The target is a virulence factor domain-containing protein from Alphaproteobacteria.

Target sequence: MASTDITLVCWRDIPAQVIVGKGRKAAKQVLPERFEQAIDRAAMKVGAADTDAYLAEWRKTSLGSQEGDPSDIAAREIARLDAEYDQERLKQLIANDGWA

Starting nanobody sequence: DVQLVESGGGLVQPGGSLRLSCAASGFTISTADMGWFRQAPGKEREFIGAILRIRGRTYYAISERGRFTISRDNSKNTLYLQMNSLRPEDTAVYYCAATDVTFSDLVLNPEDNYWGQGTLVTVSS

The predicted pose of the binder on its target:
Amino acid sequence: MASTDITLVCWRDIPAQVIVGKGRKAAKQVLPERFEQAIDRAAMKVGAADTDAYLAEWRKTSLGSQEGDPSDIAAREIARLDAEYDQERLKQLIANDGWA
Amino acid sequence: DVQLVESGGGLVQPGGSLRLSCAASGFTISTADMGWFRQAPGKEREFIGAILRIRGRTYYAISERGRFTISRDNSKNTLYLQMNSLRPEDTAVYYCAATDVTFSDLVLNPEDNYWGQGTLVTVSS
């Protein structure tokens, strides 16, 4: 089974989405709502209120590759990130302007 | 079976106002990040602004700040663009777009969006 690339989409260091594969057929899953809420709070705190300032902080990071069904891979990565980034970790990210 | 249908375009005099509508079907608009784009003749399509699914937060291109307002009516499953102080330079086809992924994808990967057919706005005396 060929390996499929795994991409983490973040605003600064706050995760938002996992993408497994490329293009329109990629398996894409968004993290739970509290992640977007944390991004929103960090963005407002640092004054990134306009579209250009906000968009400039979006980043893609490789999480390597895995063999298997892209949807299953995405679901497992979402579950792992959901567990790793509890509310206290997100509070710390917000306090540090979205940075780890 | 996702569809976006824009309406409300037409001829308006400079300084006038116009409200565009984007009726959505096949999904609930509160679950998607949505935005407005426009394309003037001979120019590339440009981003106007967006409304995010979370908290209804809005973001606007700097060039349009203060004149345009995006809103939505979840009970009608409809997105709106209120345009004020219109200028001849605003003449364009206006498009509604939606994404089922993050807001960054709406702007940075436009080929992945769901698109409407557009509605023509002409600003001329």

Every structure and binding effect described here is a computational prediction, not a measurement.

Round 1 makes D105R in CDR3 of the starting nanobody, which is the first template (the best design so far). Asp105 forms a salt bridge with the target's Lys28. In silico, the variant's affinity declines relative to the template. No reliable pose emerges, but the likely cause is that an attraction to the lysine becomes a repulsion.

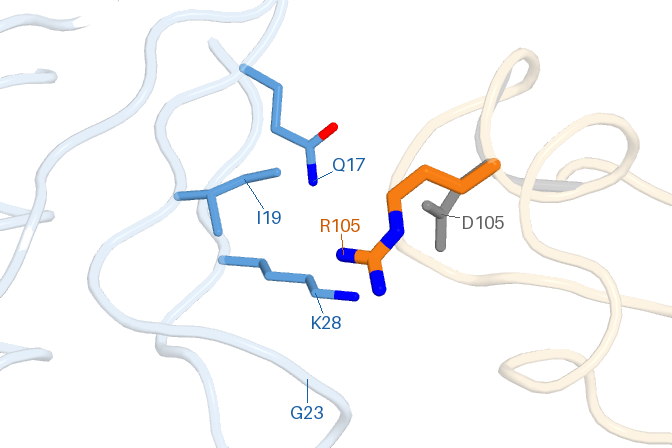
D105R laid onto the template's pose, with the old side chain in gray, the new one in orange, and target residues Gln17, Ile19, Gly23 and Lys28 in blue. Throughout, dashed lines are the polar contacts of just the one model drawn; only those that persist from model to model count as bonds in the text.

Round 2 makes V101L in CDR3, where Val101 rests against the target's Lys28. Set against the template, the variant is a stronger predicted binder, and the mutation is kept. Leu101 holds the Lys28 contact and also reaches the target's Val30, so the longer side chain probably covers more nonpolar surface.

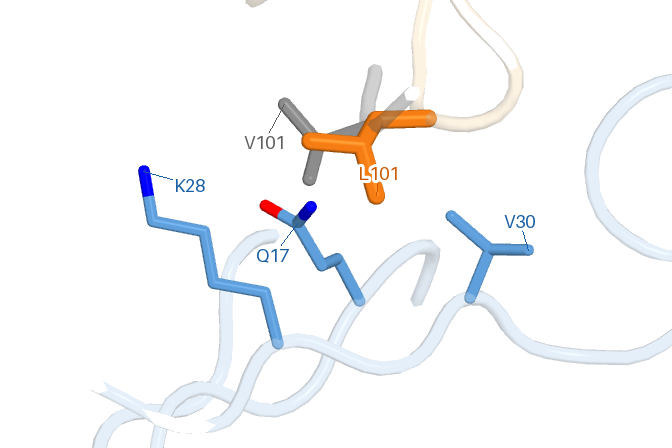
V101L with target residues Gln17, Lys28 and Val30.

Round 3 tests D112K, at another CDR3 aspartate that pairs with the target's Lys28. The mutation seems to diminish computed affinity sharply and is dropped. The variant cannot be placed on the target with confidence. As in round 1, a positive charge facing Lys28 is the probable trouble.

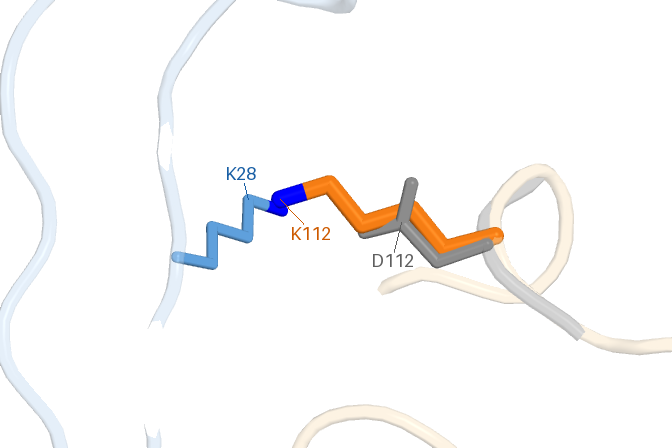
D112K laid onto the template's pose, with the target's Lys28.

Round 4 makes F103Y in CDR3, where Phe103 lies against Tyr54 on a target helix. Modelled affinity falls below the template's, so phenylalanine stays. The pose is too uncertain to assign contacts. Tyrosine adds only a hydroxyl, which may be costly to bury without a hydrogen-bond partner.

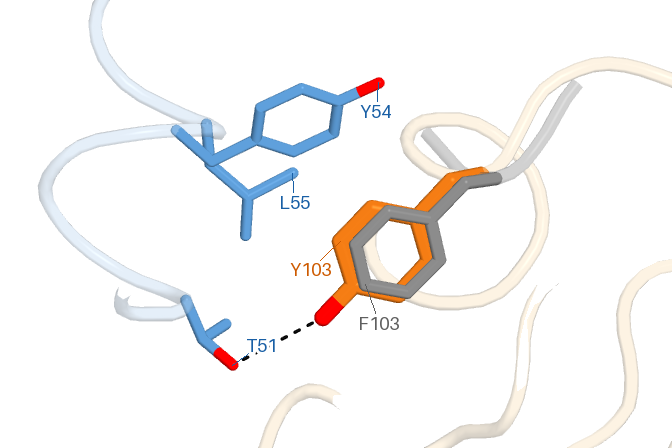
F103Y with target residues Thr51, Tyr54 and Leu55.

Round 5 introduces T102R in CDR3. Thr102 touches Gln17, on a strand of the target. The variant is predicted to be a far weaker binder than the template and is discarded. There is no dependable pose to inspect, though a long, charged arginine plausibly does not fit the space that holds a threonine.

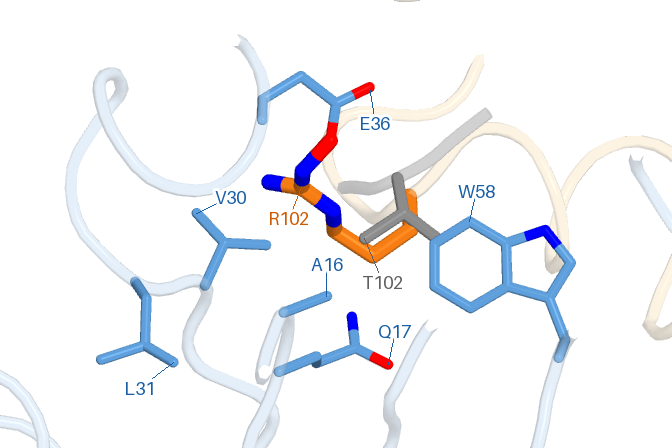
T102R with target residues Ala16, Gln17, Val30, Leu31, Glu36 and Trp58.

Round 6 moves to CDR2 with I54V. Ile54 lies across the target's Glu33, Glu36, Gln37 and Asp40. The mutation seems to enhance predicted affinity and joins the template. Val54 gives up Glu33 but keeps the other contacts, all on a helix. This polar, acidic surface may be better suited by less hydrophobic bulk.

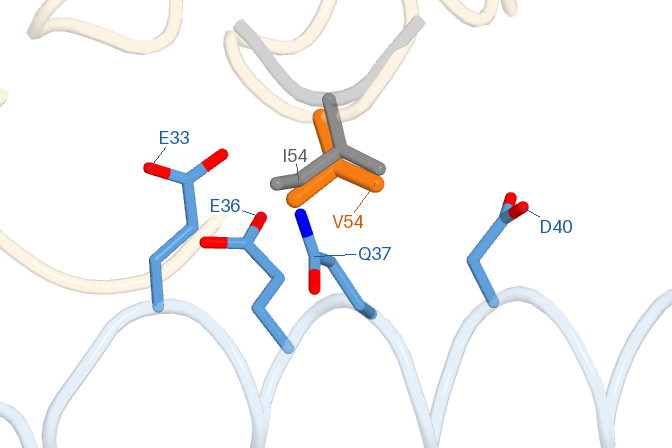
I54V with target residues Glu33, Glu36, Gln37 and Asp40.

Round 7 makes S104Q in CDR3, where Ser104 sits against the target's Trp58. In silico, affinity improves greatly, and the variant becomes the template. Gln104 has the same partner, so the contacts alone do not explain the size of the gain. A longer side chain may cover more of the broad indole ring than serine can.

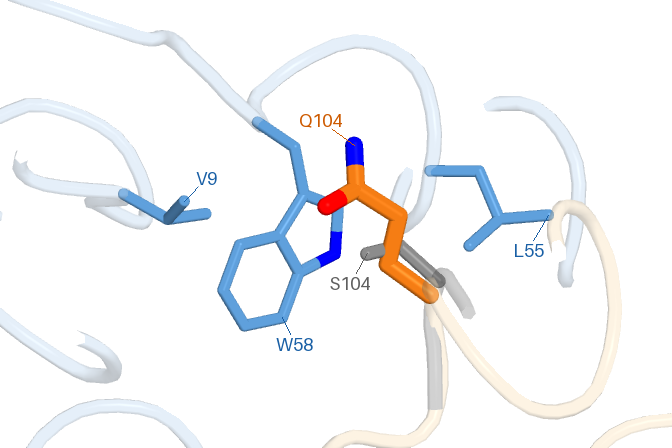
S104Q with target residues Val9, Leu55 and Trp58.

Round 8 tests T102M. In the current template, Thr102 touches both Gln17 and Trp58 of the target. The variant is a weaker binder in the prediction and is set aside. Met102 keeps Trp58 and extends to the target's Ala16, Val30 and Glu36, but loses Gln17. Touching more residues need not mean fitting better, and methionine may crowd the site.

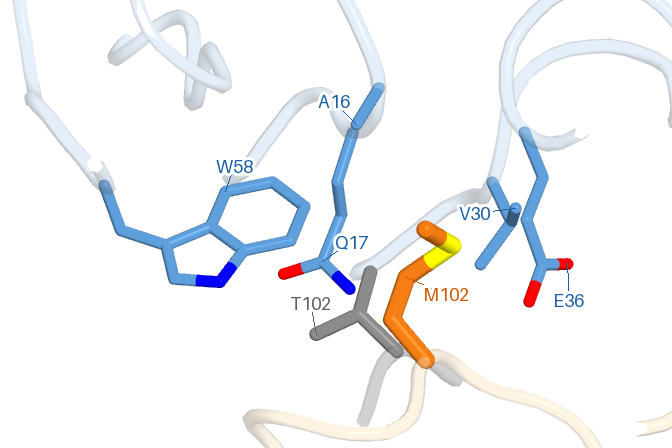
T102M with target residues Ala16, Gln17, Val30, Glu36 and Trp58.

Round 9 makes T102V, replacing the same threonine beside the target's Gln17 and Trp58. This seems to diminish modelled affinity, and Thr102 remains. Val102 retains both partners, adds the target's Ala16 and hydrogen-bonds to Gln17 through its backbone, so lost contacts do not account for the result. Valine is nearly threonine's shape without the hydroxyl. Taken with arginine and methionine, it suggests that the position favors a side chain both small and polar.

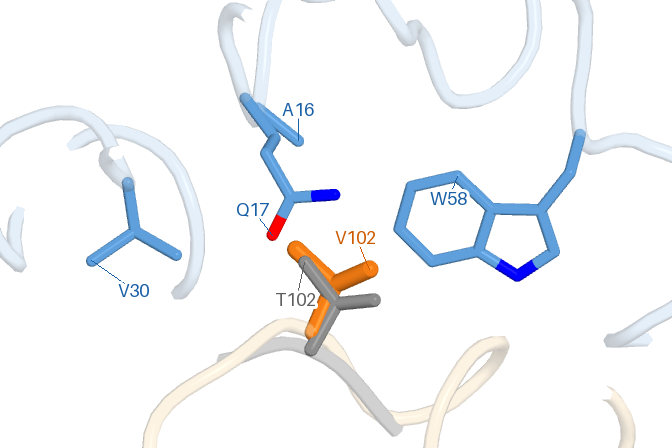
T102V with target residues Ala16, Gln17, Val30 and Trp58.

Round 10 introduces R55G in CDR2, where Arg55 forms a salt bridge with the target's Asp40. Computed affinity declines steeply, and the template is unchanged. Gly55 makes no lasting contact with the target. The cost could come from the missing salt bridge or from glycine loosening the loop, and this variant alone cannot separate the two.

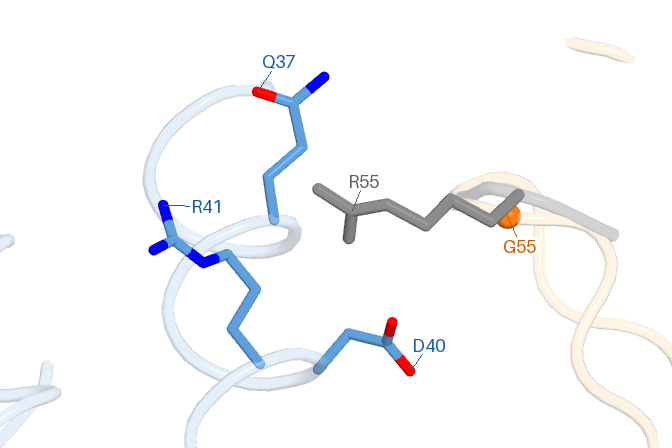
R55G with target residues Gln37, Asp40 and Arg41.

Round 11 makes D33N in CDR1, where Asp33 sits near the target's Glu36, another negative charge. Set against the template, the variant is expected to bind more strongly, and it is carried forward. Asn33 only grazes Glu36. The gain probably comes from relieving repulsion while keeping about the same side-chain shape.

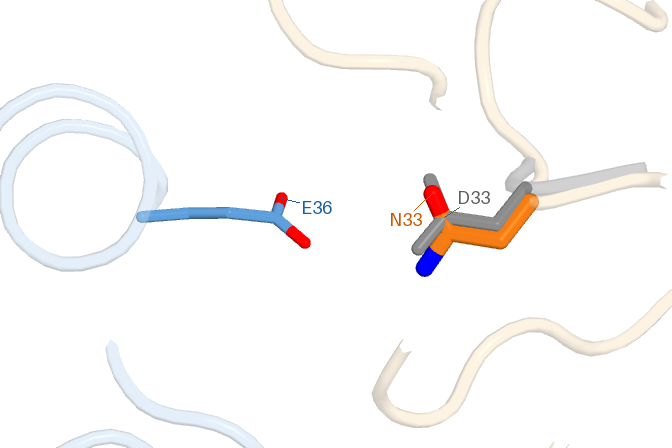
D33N with the target's Glu36.

Round 12 tests R55H. Arg55 now pairs with the target's Asp40, hydrogen-bonds to the backbone of its Gln37 and lies near its positively charged Arg41. The mutation seems to leave predicted affinity intact, and the template keeps arginine. His55 hydrogen-bonds to Asp40, which suggests that a full salt bridge is dispensable here.

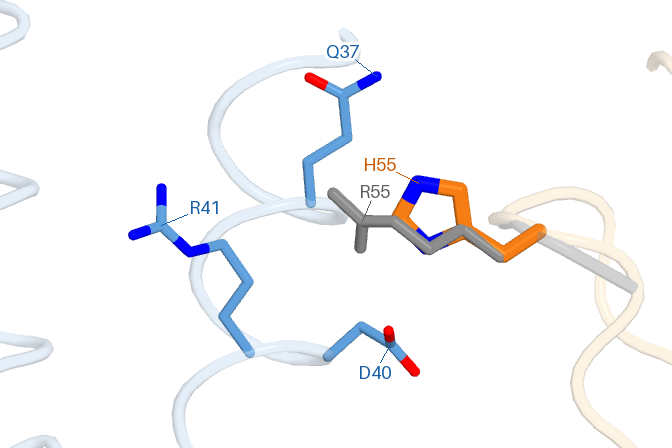
R55H with target residues Gln37, Asp40 and Arg41.

Round 13 makes R57E in CDR2. Arg57 forms a salt bridge with the target's Asp40 and leans on its Met44. In silico, affinity falls far below the template's, and the mutation is dropped. Glu57 puts a negative charge beside Asp40, and that repulsion is the likely cause. Other contacts shift too: the binder's Arg55 loses its bond to the target's Gln37 backbone, its Phe103 leaves the target's Leu55, and its Ile62 picks up the target's Asp50.

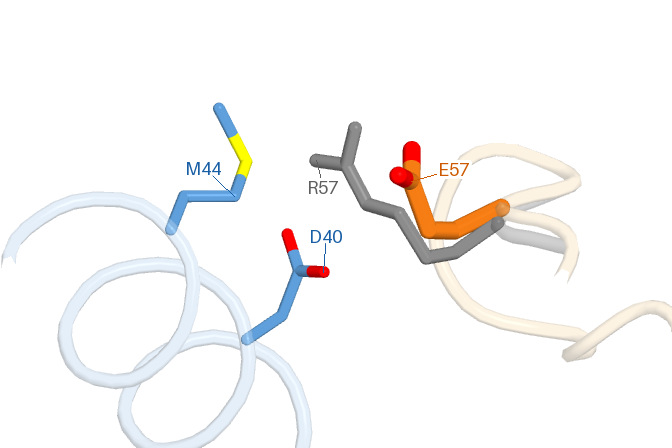
R57E with target residues Asp40 and Met44.

Round 14 introduces N109D in CDR3, where Asn109 only brushes the target's Lys28. The variant and the template are equivalent predicted binders, so asparagine stays. Asp109 does form a salt bridge with Lys28. That lysine already pairs with the binder's Asp105 and Asp112, so a further acid may have little to add.

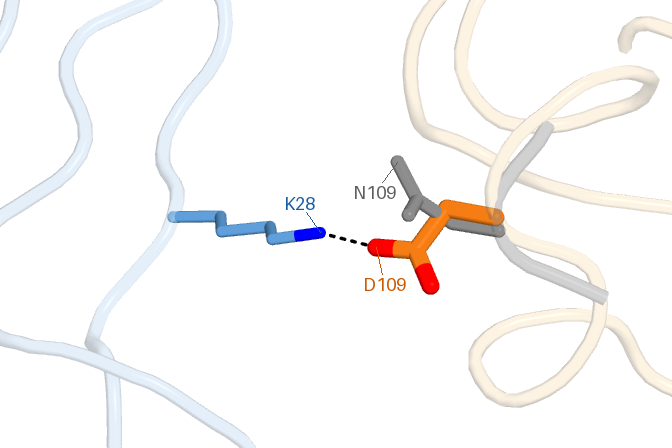
N109D with the target's Lys28.

Round 15 makes D100Y in CDR3. Asp100 has only marginal contact with the target's Val30. The mutation seems to leave computed affinity where it is and is not adopted. Tyr100 engages Val30 no more closely, which probably explains why so large a change in size and charge matters so little.

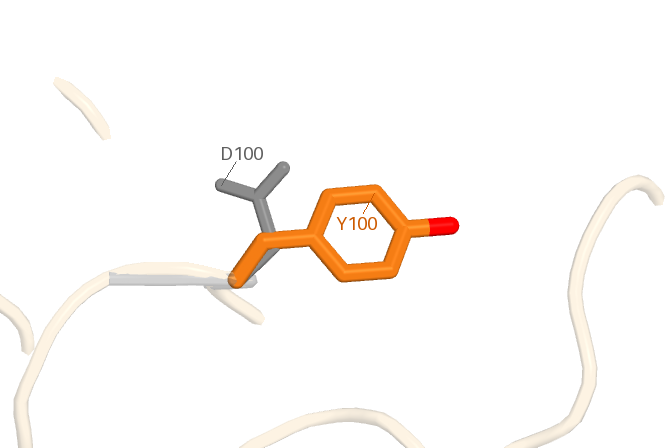
D100Y, with no target residue near enough to be drawn.

Round 16 tests R55M, replacing the arginine that bonds to the target's Asp40 and Gln37 backbone, close to its Arg41. Modelled affinity is on par with the template, which is retained. Met55 hardly reaches Asp40. Losing the polar bonds may be offset by losing the repulsion from Arg41, which makes loop flexibility the likelier explanation for the glycine result, although glycine was tested on an earlier template.

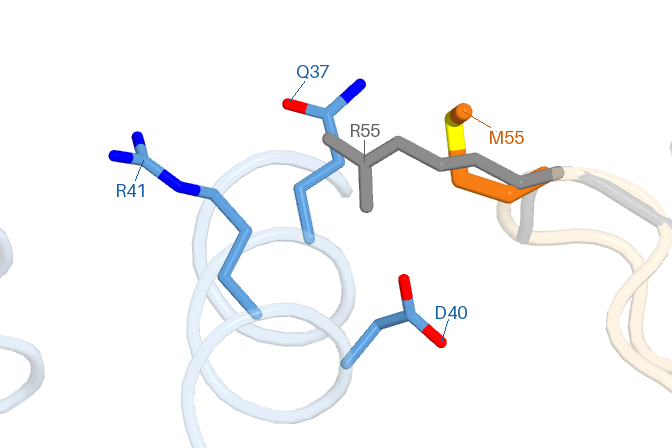
R55M with target residues Gln37, Asp40 and Arg41.

Round 17 makes L52F in CDR2, where Leu52 has no consistent contact with the target. The variant is predicted to be a much weaker binder than the template and is discarded. Phe52 presses against the target's Glu36 and Asp40. The binder's Leu101 and Thr102 gain the target's Val30 and Ala16, respectively, while its Arg55 and Phe103 lose the target's Gln37 and Leu55. The bulky ring probably intrudes on acids that otherwise pair with CDR2 arginines and shifts the fit.

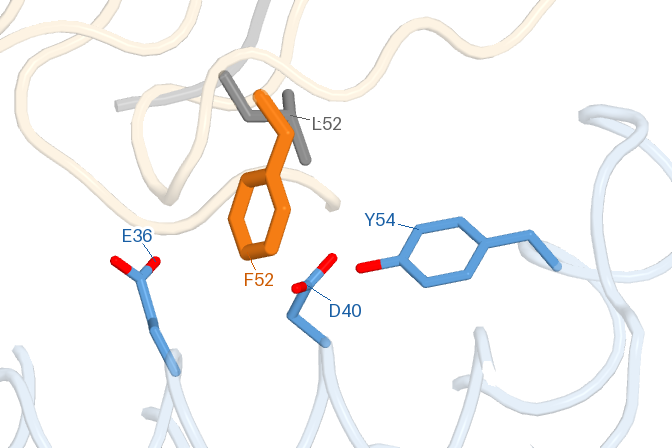
L52F with target residues Glu36, Asp40 and Tyr54.

Round 18 introduces R55N, again at the arginine facing the target's Gln37, Asp40 and Arg41. The mutation seems to preserve predicted affinity, and the template stands. Asn55 hydrogen-bonds to Gln37 and Asp40. Like histidine and methionine, it suggests that this position can do without a positive charge.

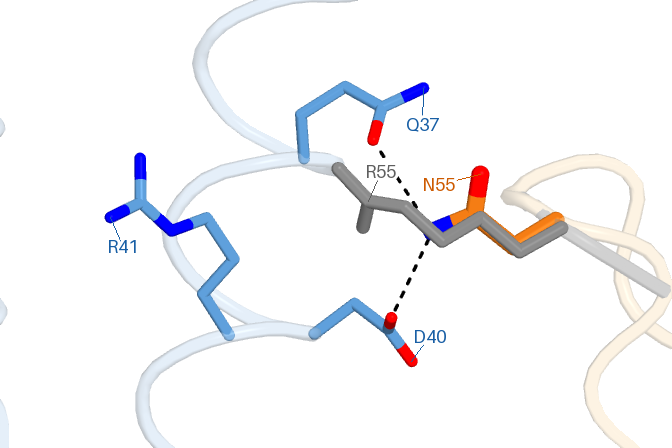
R55N with target residues Gln37, Asp40 and Arg41.

Round 19 makes F103I in CDR3, where Phe103 now rests on the target's Tyr54 and Leu55. In silico, affinity declines relative to the template, and the mutation is dropped. Ile103 keeps Tyr54 but trades Leu55 for the target's Trp58, while the binder's Tyr60 gains a backbone-to-backbone hydrogen bond with the target's Thr51. Together with F103Y, this suggests that the site prefers a flat, wholly nonpolar ring.

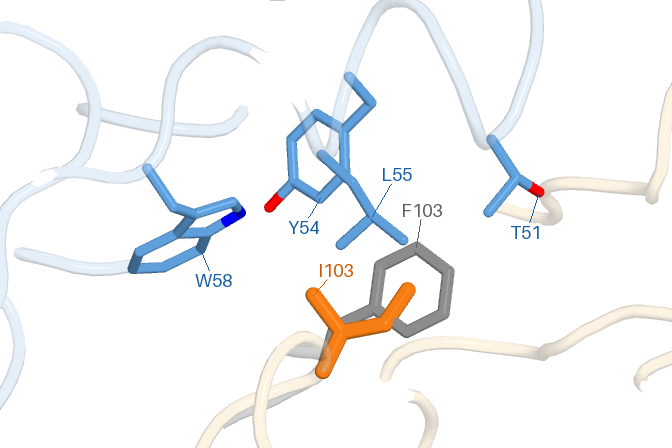
F103I with target residues Thr51, Tyr54, Leu55 and Trp58.

The best design of the series is D33N/I54V/V101L/S104Q. It is predicted to bind far more strongly than the starting nanobody, and its interface is modelled with confidence.

Final sequence: DVQLVESGGGLVQPGGSLRLSCAASGFTISTANMGWFRQAPGKEREFIGAILRVRGRTYYAISERGRFTISRDNSKNTLYLQMNSLRPEDTAVYYCAATDLTFQDLVLNPEDNYWGQGTLVTVSS

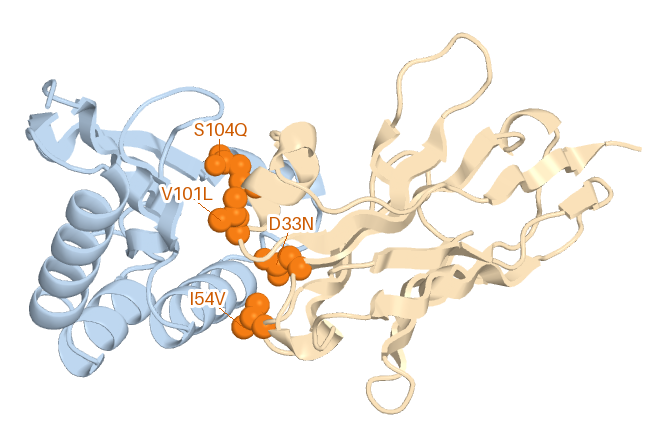
The whole final complex, with the target in pale blue, the binder in pale orange and the side chains of D33N/I54V/V101L/S104Q as orange spheres.

The predictions favor a binder that complements two oppositely charged patches on this target. The helix bearing the target's Glu36 and Asp40 is met by Arg53 and Arg57 of CDR2, with a compact valine at binder position 54 and a neutral asparagine at 33. The target's Lys28 is met by Asp105 and Asp112 of CDR3, and an extra acid at binder position 109 brings no clear gain.

For packing, the predictions favor leucine at binder position 101 beside the target's Lys28, a small polar threonine at 102 by its Gln17, phenylalanine at 103 on its Tyr54 and Leu55, and glutamine at 104 on its Trp58, the source of the largest single gain. The binder's Phe47, Tyr59, Tyr60 and Val107 also contact the target's stretch from Ala49 to Leu55, though, like Arg53, they are not varied here. Binder position 55 accepts several side chains, and 100 accepts tyrosine. The changes to avoid in the binder are charge reversals at 57, 105 and 112, an acid at 33, glycine at 55, a bulky ring at 52, long or nonpolar side chains at 102, and adding a hydroxyl to the ring or removing the ring at 103.